A helix-borne tyrosine is the landmark of this site on a DUF5329 family protein from Desulfocapsaceae, alongside a tryptophan and an acidic stretch of loop and strand. The binder was a nanobody. Every structure and binding outcome here was computed, and none came from an assay.

Target: MKVFLLSLIFFATTTTNLAASENRANEEIDYLLNYISESGCTFIRNGKEYPSTKAAEHLQYKYGKVKNRIPDADTFIAKIASASSITRKQYEVQCGDERLPSGKWLKDALESFRLESRHS

Starting nanobody: QVQLQESGGGLVQAGGSLRLSCAASGRTLILYNIGWFRQAPGKEREFVATIRWISGKTYYTDSVKGRFTISRDNAKNTVYLQMNSLKPDDTAVYYCAAARLGSSKITEPSEADYWGQGTQVTVSS

Co-folded model of the target and the binder:
Amino acid sequence: MKVFLLSLIFFATTTTNLAASENRANEEIDYLLNYISESGCTFIRNGKEYPSTKAAEHLQYKYGKVKNRIPDADTFIAKIASASSITRKQYEVQCGDERLPSGKWLKDALESFRLESRHS
Amino acid sequence: QVQLQESGGGLVQAGGSLRLSCAASGRTLILYNIGWFRQAPGKEREFVATIRWISGKTYYTDSVKGRFTISRDNAKNTVYLQMNSLKPDDTAVYYCAAARLGSSKITEPSEADYWGQGTQVTVSS
């Protein structure tokens, strides 16, 4: 009975911490994909322009292929959302008359999301 | 879905100052560029100032340049309009407006997705 209770407590705390970490990563990556999709900005990949919904779909597909190797939103930005893995060209975003690297744009959005989460 | 609430309007003497606030609730300000518009009696709603979320770059209509300053506090989801050296011609209802980040004409009232209720600013001689 006592040994079984200690084993249950150990397994419960371990699985709870793993699930909370995975939930945070999923929440932040879902936030970034929705941020892309709802921005109304134009996205530039390998010299071609894409609407915001198509850009989000492309990154969801790319992420899905390697999800097991992407532990958090910072890694998602760096490895999935910043540049082509084939051509090495940076992804860019155009919002109105402003154009910048998608990686920086998403890092700023993630920082703002995390700041809002701390104040809620 | 997004609610904008202005505050800080009132009566002020010419040469005085006021600070307007625009607080957002619902969706976060990070999805929108925020601007101020105003409507004087018998006139159309006109652009006053806007600030871009991404760059922080500010834009002003010519008649307010050097007198008005727009700023943003991302942690509070609030945009401010500091109005100095007020003139009777600045008398109007001031509206806060939100337009998507991808909107190409942030100075156009038709580009706004959401509007506040407005706050009256009256500048006496």

Numbering runs sequentially along each chain, not by an antibody scheme. At the start, that tyrosine, target Y35, was contacted by binder I30 and L31 in CDR1 and L101 in CDR3. In CDR2, binder R52 and S55 faced the acidic stretch, while I54 lay against target C95, L100 and W105. Each mutant was built on and compared with the best design so far, which I'll call the template.

With L31→F swapped into CDR1, the nanobody ended up a much stronger predicted binder. The leucine had touched only target Y35, whereas the phenylalanine also reached Y31 and E38, suggesting that an aromatic ring covers this tyrosine-rich helix better. Binder W53 and L101 gained hydrogen bonds to target Y35 and S39 respectively, while binder R100 lost its bond to the E38 backbone. This mutant became the template.

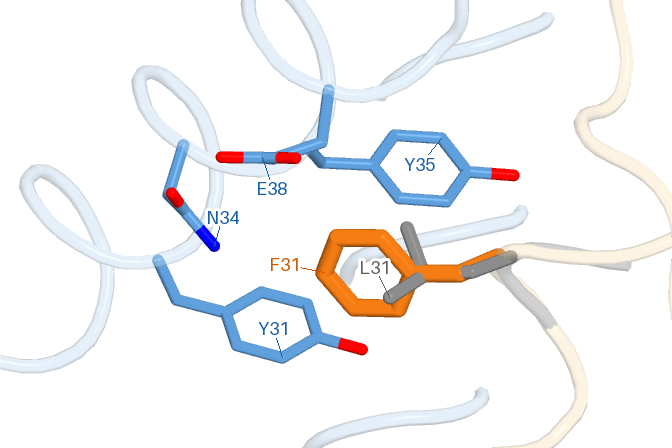
Binder L31→F beside target Y31, N34, Y35 and E38, with the old side chain gray, the new one orange and target residues blue. Here and below, any dashes link polar atoms that lie close in one sampled model; some don't hold up in repeat predictions, and the text doesn't count them.

The predicted affinity conferred by R100→L in CDR3 trailed the template's by a wide margin. The arginine had only grazed target E38, S39 and G40, yet the mutant could not be placed reliably on the target. Such light contacts don't explain so large a loss, though the arginine may have supported the loop's shape.

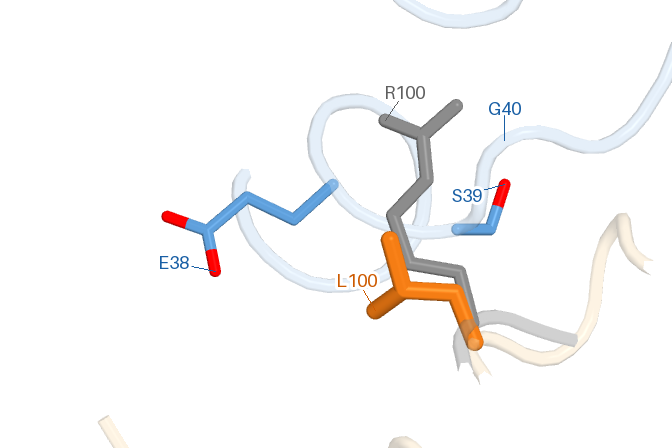
Binder R100→L near target E38, S39 and G40.

The D113→K substitution in CDR3 enhanced modelled affinity and was carried forward. Neither residue made steady contact with the target, and binder L101 actually lost its packing against target W105. The charge reversal might suit an acidic site at a distance, but the contacts offered no explanation.

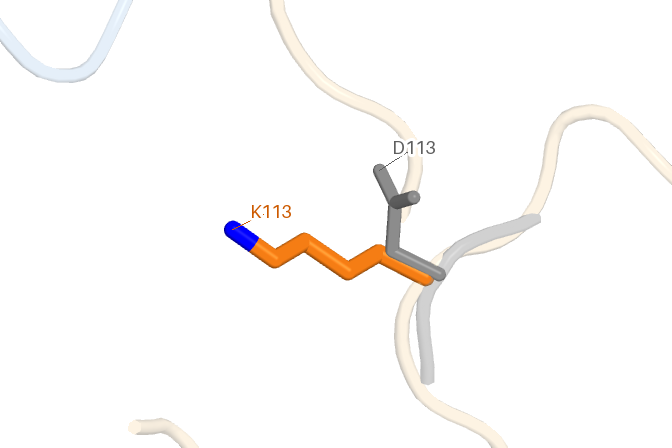
Binder D113→K, with no target residue close enough to draw.

The short version for R52→E in CDR2: much worse predicted binding. The arginine had formed salt bridges with target D97 and E98, and with glutamate no dependable bound arrangement emerged. Putting a negative charge opposite those carboxylates probably turned attraction into repulsion, and R52 stayed.

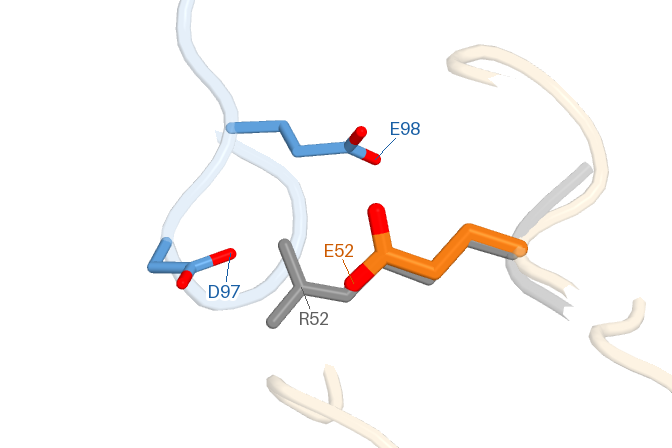
Binder R52→E, overlaid on the template's pose, with target D97 and E98.

With K105→N in CDR3, the nanobody was predicted to bind about as well as the template. Neither side chain engaged the target steadily, which fit the flat result. Binder L101 regained its contact with target W105 to no clear benefit, and the template kept its lysine.

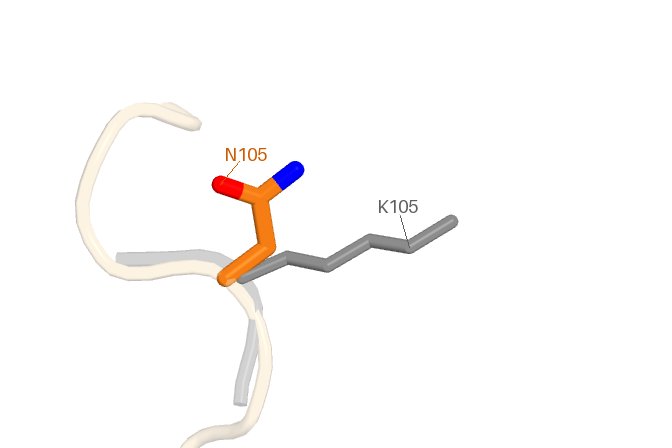
Binder K105→N, with no target residue within drawing range.

The computed affinity conferred by T107→P in CDR3 exceeded the template's, so the proline was adopted. Position 107 had no lasting target contact before or after, but binder L101 now rested against target W105, and binder K105 formed a salt bridge with target D97. Proline restricts the backbone, so it may have helped by steadying the loop that carries those residues.

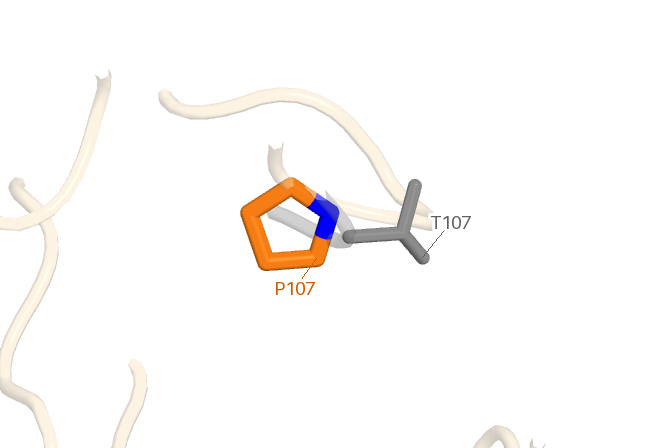
Binder T107→P, with the old binder overlaid on the new pose and no target residue near enough to show.

Together, I30→S and I34→M in CDR1 and K105→N in CDR3 enhanced predicted affinity, and all three entered the template. Binder S30 kept the backbone hydrogen bond to target Y35 but gave up the isoleucine's packing against Y31, Y35, A109 and S112. Binder position 34 still had no steady contact. Binder N105 traded the salt bridge with target D97 for a hydrogen bond and packing. No single substitution can take the credit, since K105→N had been neutral alone on an earlier template and the other two were not isolated.

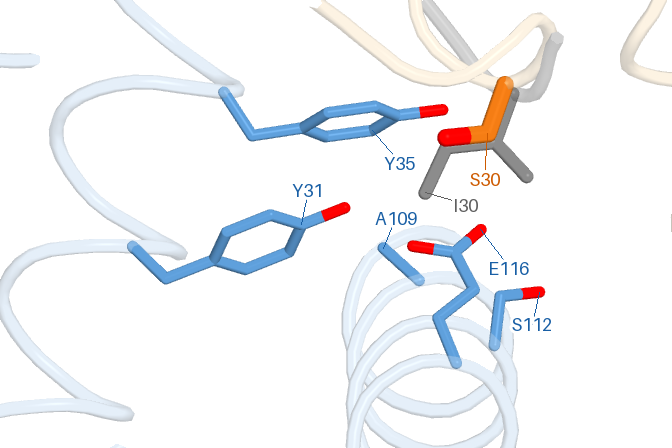
Binder I30→S with target Y31, Y35, A109, S112 and E116.

In short, F31→V in CDR1 with R52→D and I54→H in CDR2 gave far worse expected binding, and no convincing complex. In the template, F31 had leaned on target Y31 and Y35, R52 had bonded to E98 and the C95 backbone, and I54 had covered C95, L100 and W105. Shrinking the first, reversing the second's charge and making the third more polar could each have hurt, but their shares can't be separated.

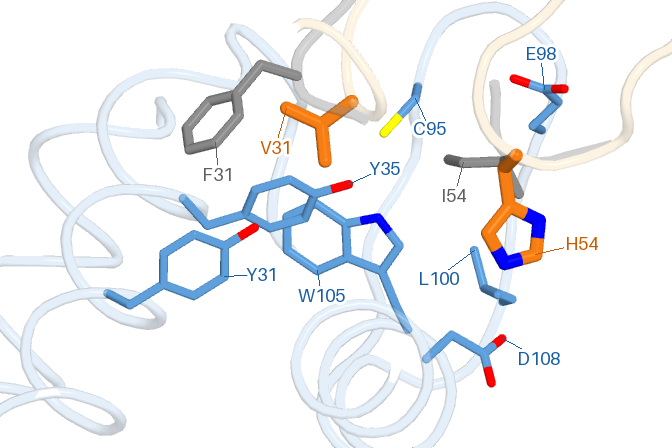
Binder I54→H and F31→V, overlaid on the template's pose, with target residues including Y31, Y35, C95, L100 and W105.

Swapping R27→K into CDR1 left the nanobody binding much like the template in the prediction. Lysine preserved the salt bridge to target E38, so either positive side chain seemed adequate there. The arginine was retained.

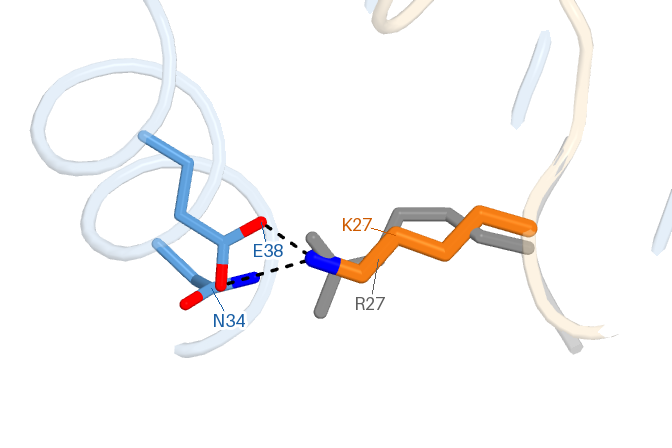
Binder R27→K beside target N34 and E38.

The modelled affinity conferred by G102→S in CDR3 trailed that of the template. Serine kept the main-chain hydrogen bond with target S39 and added contact with G40. Binder S30, F31 and W53 also gained contacts with target Y31, N34 and Y35 respectively, but binder R52 lost its hydrogen bond to the C95 backbone. A side chain here may have nudged the binder into a less favorable fit despite the added contacts.

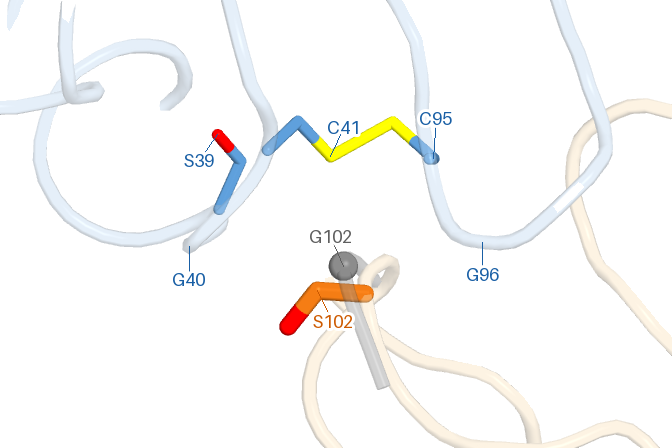
Binder G102→S among target S39, G40, C41, C95 and G96.

The F31→L substitution, a return to the starting CDR1 residue, reduced predicted affinity. Leucine held on to target Y35 but no longer reached Y31. Binder R27 also lost its salt bridge to target E38, and binder T28 its packing against E116. This agreed with the first mutant, again suggesting that the larger ring seats CDR1 better on the helix.

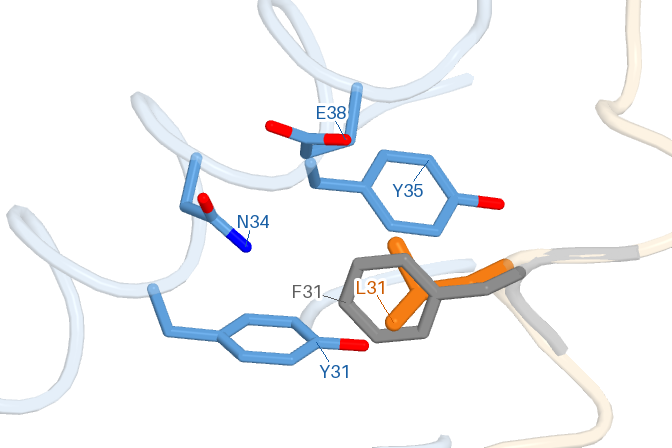
Binder F31→L against target Y31, N34, Y35 and E38.

The short version for G102→P in CDR3: far worse computed binding. The glycine had shared a backbone hydrogen bond with target S39, whereas the proline mutant had no trustworthy docked position. Proline lacks an amide hydrogen, but serine had kept that bond and still lost ground, so the common thread was probably a need for glycine's small size or backbone freedom.

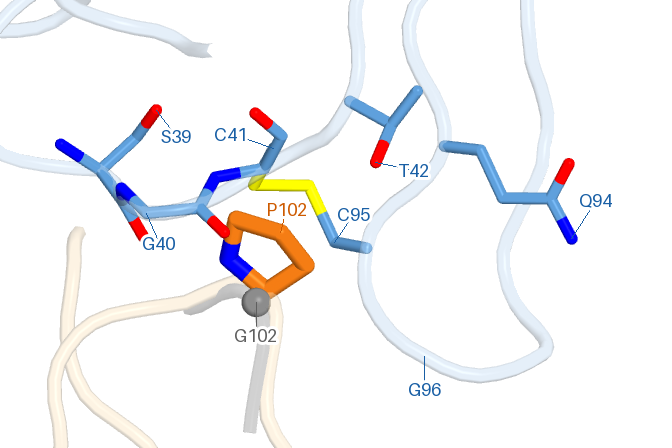
Binder G102→P, overlaid on the template's pose, near target residues including S39, G40, C41 and C95.

With L101→F swapped into CDR3, the nanobody ended up a much weaker predicted binder. Like leucine, phenylalanine contacted target Y35, C95 and W105 and kept the backbone bond with S39. Elsewhere, binder R27 lost its salt bridge to target E38 and T28 its packing against E116, while binder R100 and S30 picked up those respective partners. The ring may have been too bulky to sit there without shifting its neighbors, though the contacts alone don't account for the size of the drop.

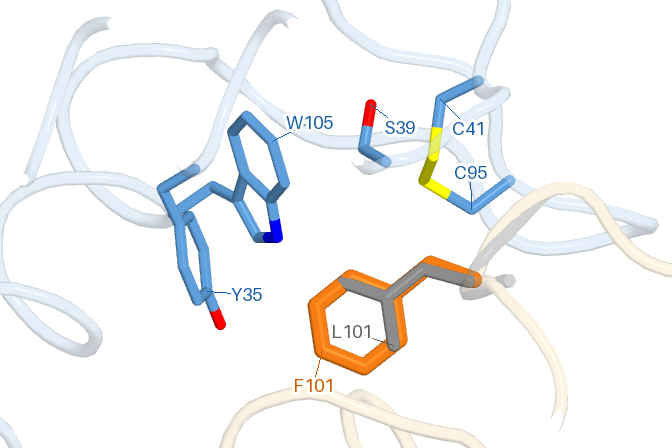
Binder L101→F with target Y35, S39, C41, C95 and W105.

The expected affinity conferred by T28→N in CDR1 roughly equalled the template's. Threonine had hydrogen-bonded to target E116 and rested against it, while asparagine only brushed it. That contact apparently contributed little, and the template was left unchanged.

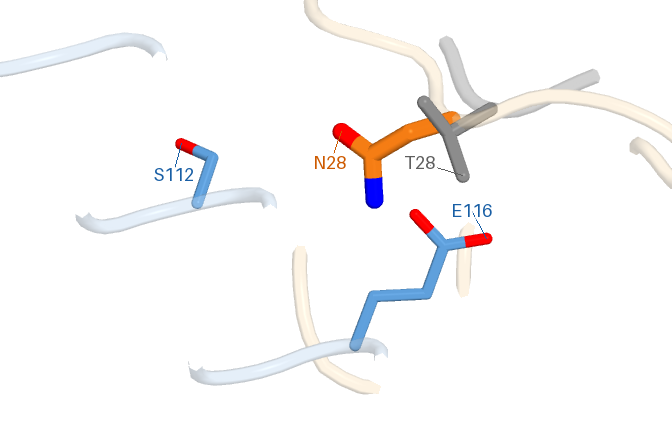
Binder T28→N near target S112 and E116.

The S55→V substitution in CDR2 sharply reduced predicted affinity. Serine had hydrogen-bonded to target E98 through its backbone and side chain, and the valine mutant could not be positioned with any certainty. Valine has no hydroxyl and adds a branched, greasy group, likely a poor neighbor for a carboxylate.

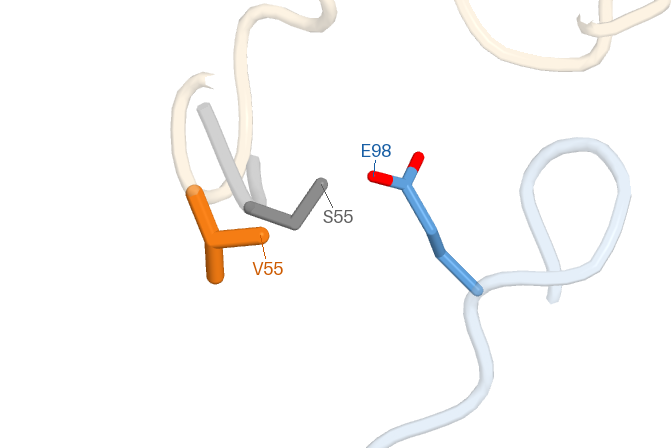
Binder S55→V, overlaid on the template's pose, beside target E98.

For I54→K in CDR2, the short version was worse predicted binding. Isoleucine had sat on the hydrophobic patch of target C95, L100 and W105. Lysine instead formed a salt bridge with target D108 and came close to the like-charged K104, while binder L101 lost contact with target C95. The new ion pair apparently did not repay the lost packing and possible repulsion, so I54 stayed.

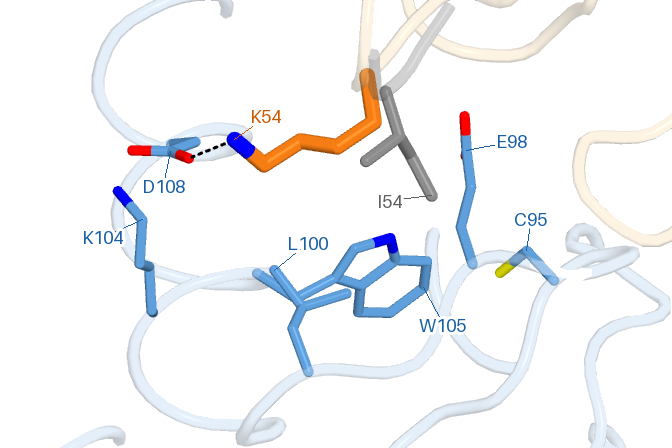
Binder I54→K with target C95, E98, L100, K104, W105 and D108.

The best design overall carried I30→S, L31→F, I34→M, K105→N, T107→P and D113→K. It was predicted to bind far better than the starting nanobody, with a confidently modelled interface.

Final nanobody: QVQLQESGGGLVQAGGSLRLSCAASGRTLSFYNMGWFRQAPGKEREFVATIRWISGKTYYTDSVKGRFTISRDNAKNTVYLQMNSLKPDDTAVYYCAAARLGSSNIPEPSEAKYWGQGTQVTVSS

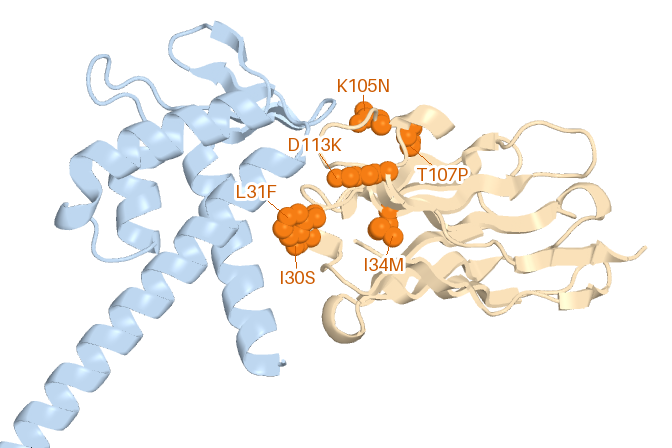
The whole final complex, with the target pale blue, the binder pale orange and side chains that differ from the start as orange spheres.

On the hydrophobic side of this site, the predictions favored side chains of matched size: an aromatic at binder 31 across target Y31 and Y35, leucine at binder 101 against target Y35, C95 and W105, and isoleucine at binder 54 over target C95, L100 and W105. Target E98 was best served by a positive charge at binder 52 and a small hydroxyl side chain at 55. Beside target S39 and G40, the predictions favored glycine at binder 102 and, for less obvious reasons, arginine at 100. Binder P107 and K113 helped without steady contact, while positions 27 and 28 tolerated conservative substitutions.

By the same predictions, the things to avoid in the binder were an acid at 52, a charged residue such as lysine at 54, a greasy one at 55 or 100, a retreat to leucine at 31, and extra bulk at 101 or 102.